Researcher: The target is a bacterial HIT domain-containing protein: MTFQLHPRLQQDCIVLGNLPLCQVLMIKEDIGPWLILVPRIADLKEIHHMTDEQQVQFIKESSAVAQLLEDNFTPDKINIGALGNLVPQLHIHHIARFTTDCAWPGPVWGNTNGVIREQSDLLYLIEKLREKLSTLLGFKQ

The starting antibody Fv, with heavy (H:) and light (L:) chains each numbered sequentially, is: VH: EVQLVESGGGLVKPGGSLKLSCAASGFKKRILSLSWVRQTPEKRLEWVAMIKHNSNEKYYPDSVKGRFTISRDNAKNTLYLQMSSLRSEDTAMYYCARSTLPQDFRYWGQGTLVTVSA VL: DIQMTQSPASQSASLGESVTITCLASQTIGKELAWYQQKPGKSPQLLIYAVKFLRDGVPSRFSGSGSGTKFSFKISSLQAEDFVSYYCQQYYDYPFTFGGGTKLEIK

Structure prediction before any mutation:
């Protein structure tokens, strides 16, 4: 069975690479570093539909990504969430939040100003994040 | 349109004090830090103060430490520089600057002139 | 303090030529280096950060390279508006420091 990334995620995100379970994506909007983990399991819609071993692996990967965001961006908070009403494929947001970001203190969903990162900033972040992700066990571009 | 506008410059005698302000408008992006950078009459650029936007961490070079104090009011989108014990070598055009990613000086105001002369 | 030694202090060149400006850091700064342009009577403007990333709107004739302690800034095919001043700046460690500047003059 072949895992396929949902078309909306393909359109709105940049694929940074793969951890052992999750594909790692980056959102293009300029609010804070905003990563998405997508477990590479076909037809998966909910966290509780994964096996116990898969859920443990997901949490390890989620925690590693959250730590990477903390170490590299010094956010005020990390927001983690799964909202699948429009894109039912399970995808889990990991968002570095700042008291100065445009949505603070609210959630980012529906509360961004739509500002896309400058092209140079996008390329810089891709390079930086791939370098840092490459230090994680099993990460492949 | 993003604008940074400095004010408060002027002529002051050595030993005097002056408070500079920088008002910002049009910013939609997250700000990492706010800074003051000065340019001497010899055209040398010198960073003189920085404050994080999301904390009260402040940084100064030794040349102004203890004499200059940076502060901000995020609700008013305003940055301040309180200068005291002014010396002739503090004569410069003072710019405010902001960074978003990384710690470069991404956005600059047009400057306010400070002249320290007897 | 990290000292930034920028050379040359001035450079004459003709339209269409290429020029290279260098900055040497007194210790490694990794890739935390920026380049600024300053037109007469104006504030500096960021052109390049992290050695090689051009701000949007900066023409592709501008480029940067280097790492560690040695950095270069190149303008290919000089245009009339390029004959102004340029500064490098490290943001690796406090205090942040600038090079002495390079004034580019038309010949």

Modeller: All structures and binding effects here are computed, not measured.

Researcher: Would H:F27Y with L:Y49F count as affinity-maturing?

Modeller: Yes, predicted affinity improves, and this mutant becomes the parent. H:Phe27 has no steady contact, whereas H:Tyr27 grazes target Asp30, Asn113 and Val115. L:Phe49 keeps the packing against target Ser120, Asp121 and Tyr124 but loses the hydroxyl's hydrogen bonds. Elsewhere, H:Lys29 and H:Arg30 gain hydrogen bonds to target Thr100 and Phe73, respectively. Neither mutation can be credited alone.

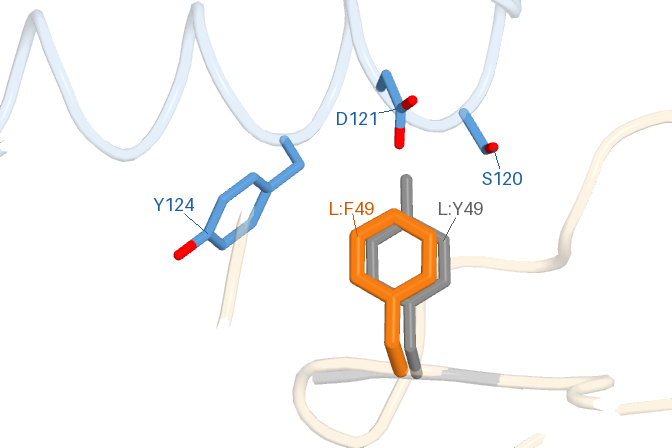
L:Y49F, with the old side chain gray, the new one orange, and target Ser120, Asp121 and Tyr124 blue. Here and below, any dashes link polar atoms that lie close in one sampled model; some don't hold up in repeat predictions, and the text doesn't count them.

Researcher: What happens to binding with H:L101D?

Modeller: It is predicted to weaken. Leucine lies against target Asp121, Tyr124 and Leu125. Aspartate trades that for a salt bridge to target Lys128, apparently a poor substitute for hydrophobic packing.

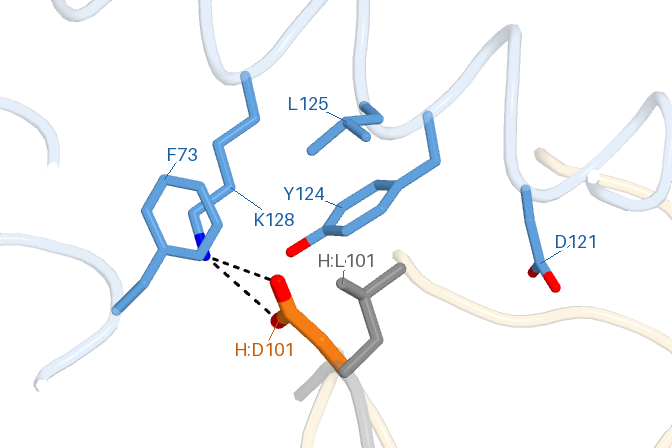
H:L101D with target Asp121, Tyr124, Leu125 and Lys128.

Researcher: Does L:F53V hurt binding?

Modeller: Yes, the predicted loss is large. The phenylalanine ring rests on target Leu123, Tyr124 and Glu127, along a helix. Valine may be too short to cover them, though the mutant yields no reliable structure to inspect.

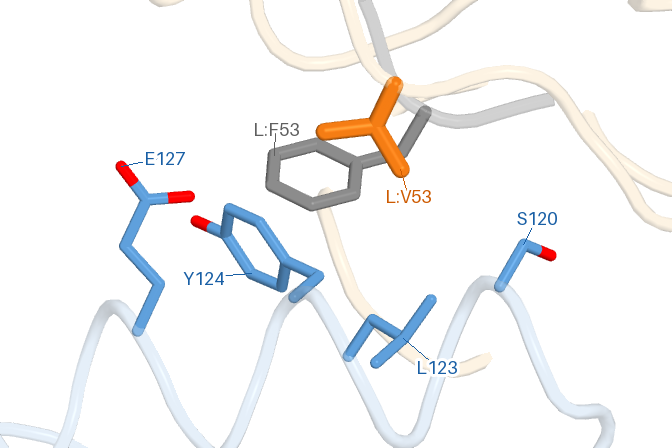
L:F53V with target Leu123, Tyr124 and Glu127.

Researcher: True or false: relative to the parent, L:F53W would favor binding.

Modeller: False; it is expected to disfavor binding strongly, and its placement is also uncertain. Since a smaller and a larger side chain both fare badly, this patch probably suits phenylalanine's particular size and shape.

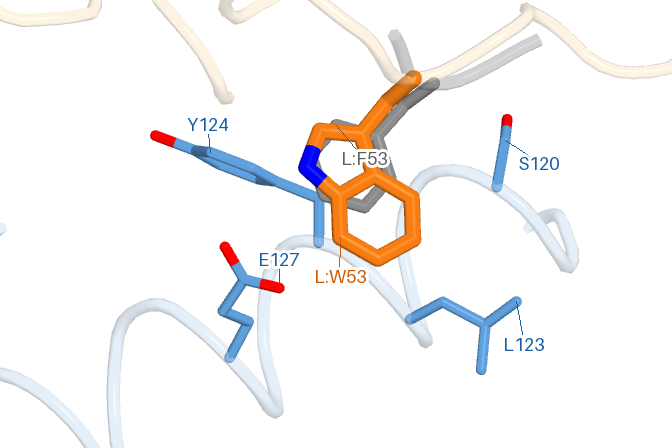
L:F53W with target Leu123, Tyr124 and Glu127.

Researcher: Would H:N54I mature affinity?

Modeller: No, it erodes predicted affinity. Asparagine hydrogen-bonds to the backbone of target Thr74; isoleucine cannot, and leans on target Phe98 instead. The hydrogen bonds from H:Lys29 and H:Arg30 also disappear, so the new packing seems not to repay the polar losses.

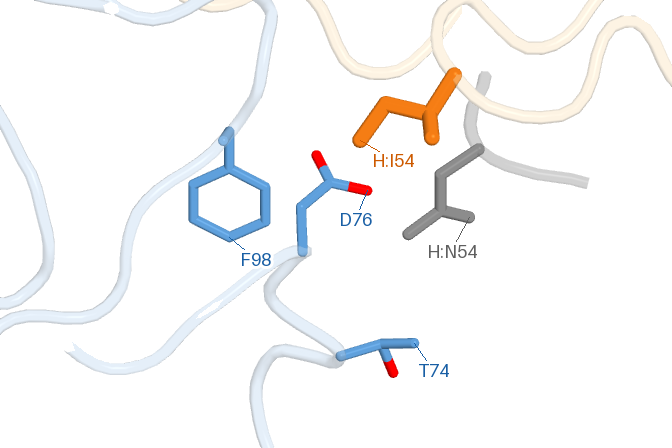
H:N54I with target Thr74, Asp76 and Phe98.

Researcher: What happens if we go with H:N54A and L:D56Y?

Modeller: Modelled binding gets much weaker, with no dependable bound arrangement. Alanine removes the amide that bonds to target Thr74, while tyrosine replaces an aspartate that hydrogen-bonds to the backbone of target Gln119 and Ser120. Either loss could be responsible.

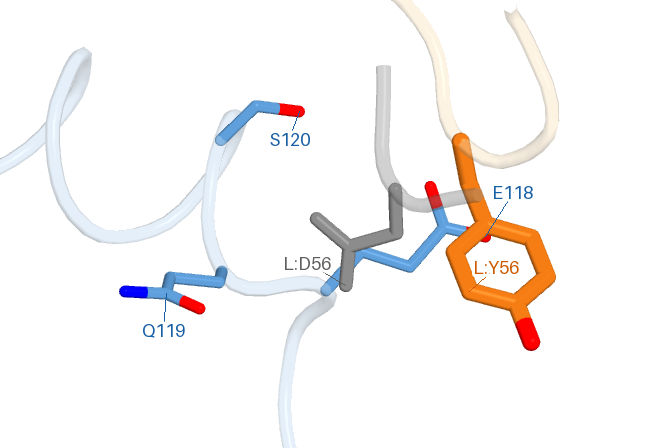
L:D56Y with target Glu118, Gln119 and Ser120.

Researcher: Does H:R106Y hurt binding?

Modeller: Yes, severely, in the prediction. Arginine's salt bridge to target Asp121 gives way to a hydrogen bond to target Glu118. Although H:Lys29 picks up a bridge to Asp121, this acidic patch seems to prefer a positive charge at H:106.

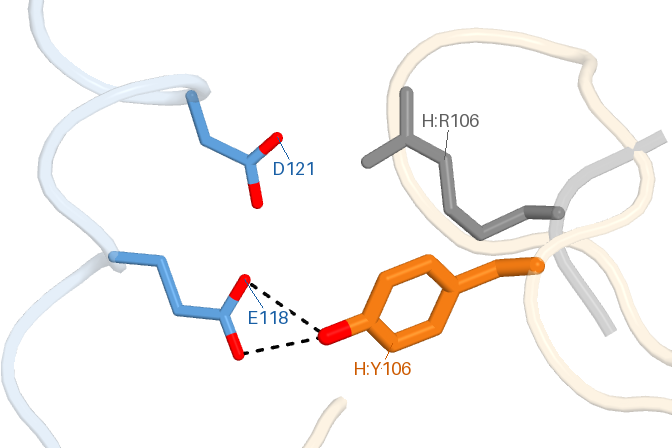
H:R106Y with target Glu118 and Asp121.

Researcher: True or false: H:R30S with H:H53N would favor binding.

Modeller: False; predicted binding is about the same, so the parent stays. Serine gives up arginine's hydrogen bond to target Phe73 and its packing on target Phe98. H:Asn53 bonds to and rests against target Thr100, which histidine only brushes. The gains and losses may cancel.

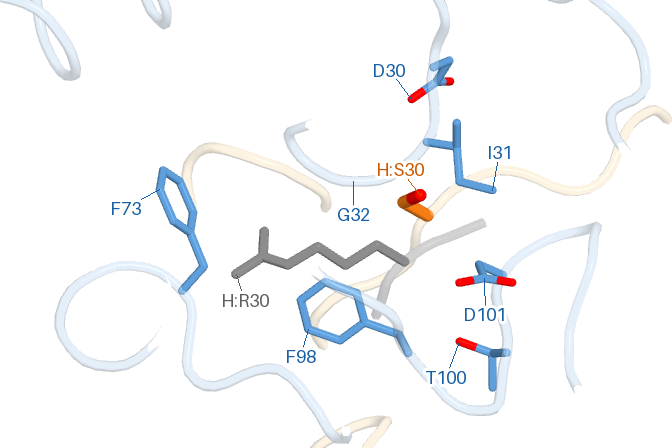
H:R30S with target Asp30, Phe73 and Phe98.

Researcher: Would H:Y27D with L:K52R be affinity-maturing?

Modeller: No, computed affinity falls. L:Arg52 preserves the salt bridge to target Glu127, while H:Asp27 keeps only a faint contact with target Asn113. The hydrogen bonds from H:Lys29 and H:Arg30 vanish, but the contacts don't identify which mutation is responsible.

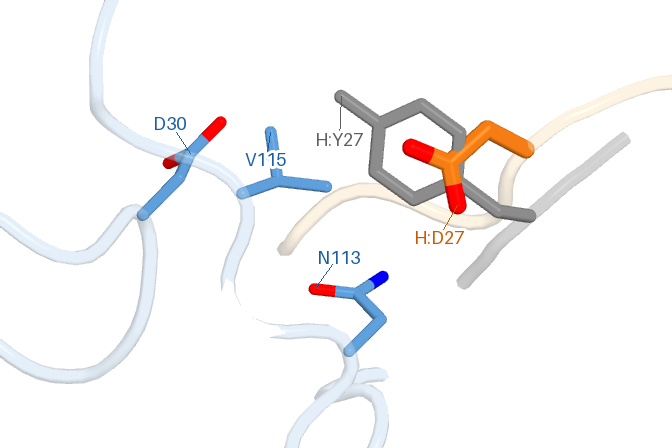
H:Y27D with target Asp30, Asn113 and Val115.

Researcher: What happens to binding with H:K29L and H:N54H?

Modeller: It is expected to weaken. Leucine loses lysine's salt bridge to target Asp30 and finds no steady partner. H:Arg30 takes over that bridge but approaches target Arg117, a like charge. Histidine exchanges the bond to target Thr74 for packing on target Asp76, Phe98 and Thr100. Either mutation may contribute.

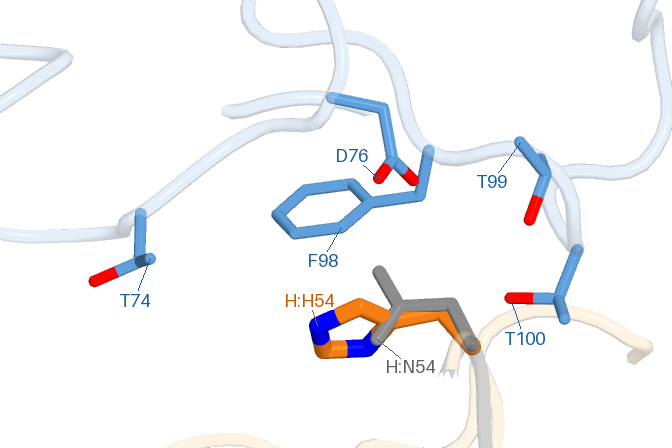
H:N54H, with the old binder laid onto the new pose, beside target Thr74, Asp76, Phe98 and Thr100.

Researcher: Does L:F53L with L:D56L hurt binding?

Modeller: Yes, predicted binding drops sharply, and the complex cannot be placed with confidence. Leucine offers neither a flat ring for target Leu123 and Tyr124 nor a carboxylate for target Gln119 and Ser120. Both omissions plausibly matter.

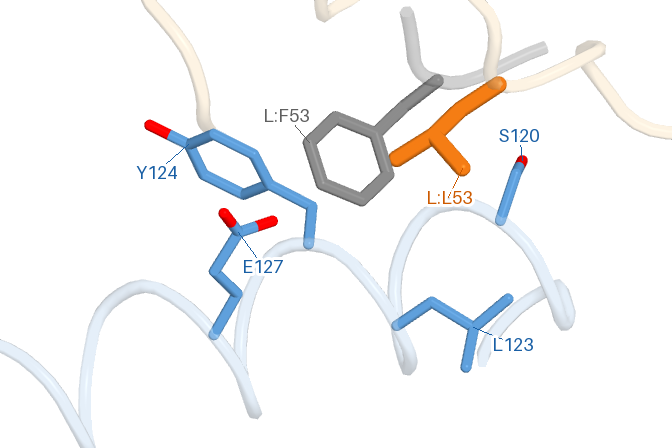
L:F53L with target Leu123, Tyr124 and Glu127.

Researcher: True or false: H:H53P with L:F49Y would favor binding.

Modeller: True, as modelled, and this mutant becomes the parent. The restored hydroxyl hydrogen-bonds to target Ser120 and Asp121, while proline, like histidine, only skims target Thr100. H:Asn54 switches its hydrogen bond from target Thr74 to Asp76. H:Lys29 loses its bonds to target Thr100, suggesting those are dispensable. The hydroxyl is a tempting explanation, but its earlier removal also accompanies a gain, and neither mutant isolates it.

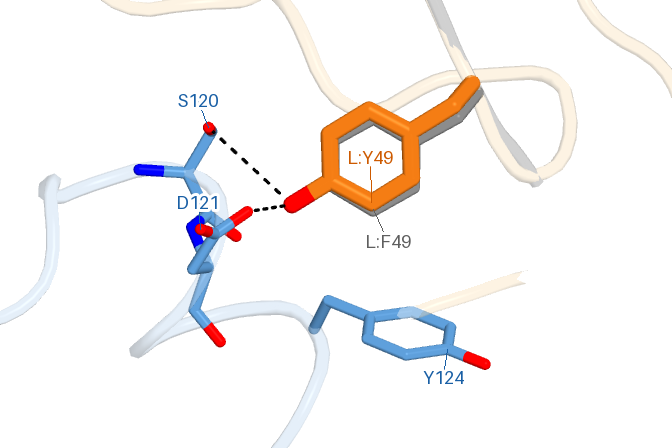
L:F49Y with target Ser120, Asp121 and Tyr124.

Researcher: Would L:L54V mature affinity?

Modeller: Yes, predicted affinity rises, making this the new parent. Leucine's backbone hydrogen-bonds to target Ser120, whereas valine hardly reaches it, and L:Tyr49 stops packing against target Asp121. These contacts don't explain the gain.

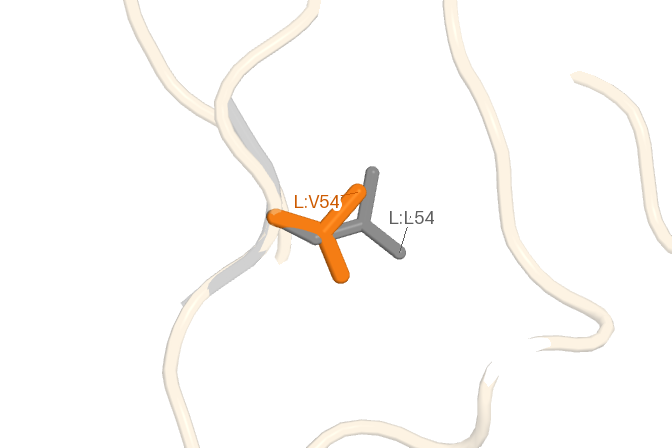
L:L54V, with no target residue close enough to be drawn.

Researcher: What happens if we go with H:R30Y?

Modeller: Computed binding gets weaker. Tyrosine sits against target Gly32, Phe98 and Asp101 but lacks arginine's hydrogen bond to the backbone of target Phe73. H:Leu101 also loses its packing on target Asp121 and Tyr124, so part of the cost may lie in another loop.

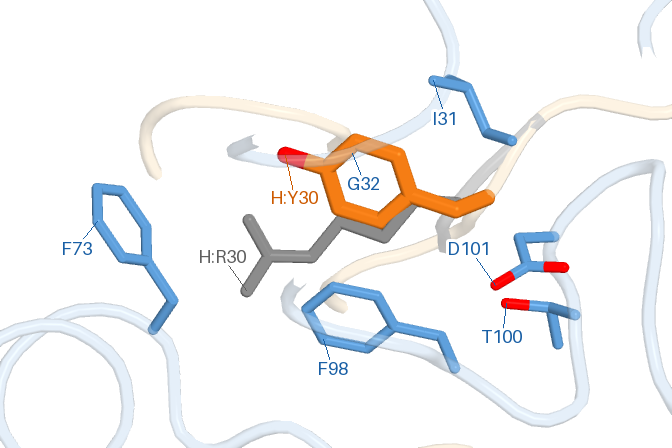
H:R30Y with target Gly32, Phe73, Phe98 and Asp101.

Researcher: Does L:K52I with L:R55K hurt binding?

Modeller: Yes, a large loss is predicted. Isoleucine abandons the salt bridge to target Glu127. L:Lys55 still pairs with target Glu118, but without arginine's packing against it. The missing bridge is a likely contributor, though the two effects cannot be separated.

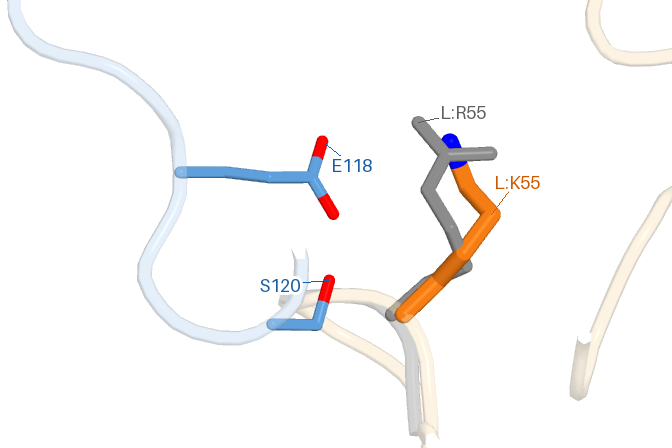
L:R55K with target Glu118 and Ser120.

Researcher: True or false: H:K29E with L:K31H would favor binding.

Modeller: False; it is predicted to disfavor binding greatly. Glutamate turns the salt bridge with target Asp30 into a meeting of negative charges, and histidine loses lysine's slight contact with target Glu127. Repulsion is a plausible cause, though it isn't isolated.

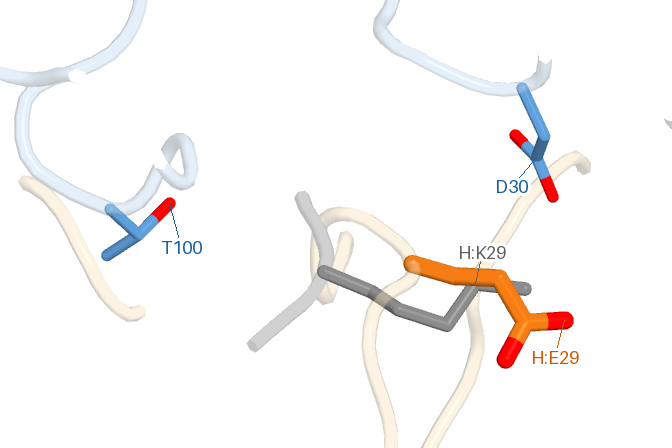
H:K29E with target Asp30 and Thr100.

Researcher: Which design is best overall?

Modeller: The one carrying H:F27Y, H:H53P and L:L54V, with L:Tyr49 restored. It is predicted to bind far better than the start, with a confidently modelled interface: VH: EVQLVESGGGLVKPGGSLKLSCAASGYKKRILSLSWVRQTPEKRLEWVAMIKPNSNEKYYPDSVKGRFTISRDNAKNTLYLQMSSLRSEDTAMYYCARSTLPQDFRYWGQGTLVTVSA VL: DIQMTQSPASQSASLGESVTITCLASQTIGKELAWYQQKPGKSPQLLIYAVKFVRDGVPSRFSGSGSGTKFSFKISSLQAEDFVSYYCQQYYDYPFTFGGGTKLEIK

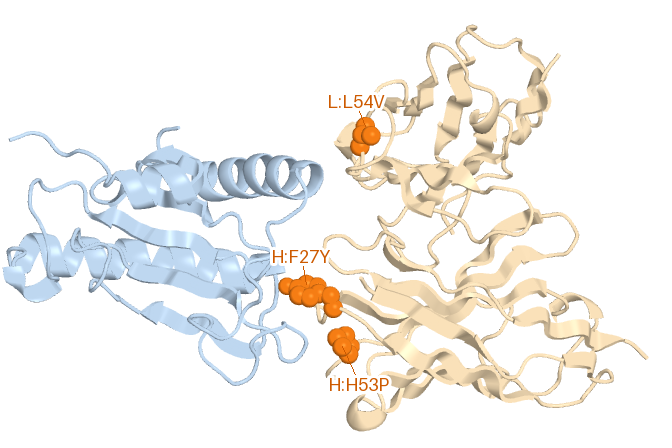
The final complex, with the target pale blue, the binder pale orange, and side chains that differ from the start as orange spheres.

Researcher: What does this target want from a binder?

Modeller: The predictions favor hydrophobic cover around target Tyr124, supplied by H:Leu101, L:Phe53 and an aromatic ring at L:49. They also favor positive partners for the target's acids: H:Arg106 for Glu118 and Asp121 and, on evidence from paired mutations, L:Lys52 for Glu127, L:Arg55 for Glu118 and H:Lys29 for Asp30. Hydrogen-bonding side chains appear useful at H:Arg30, H:Asn54 and L:Asp56, and valine is preferred at L:54 for unclear reasons.

They disfavor resizing L:Phe53, putting an acid at H:101, removing or reversing those salt-bridging charges, and trading the hydrogen bonds of H:Arg30 or H:Asn54 for packing alone.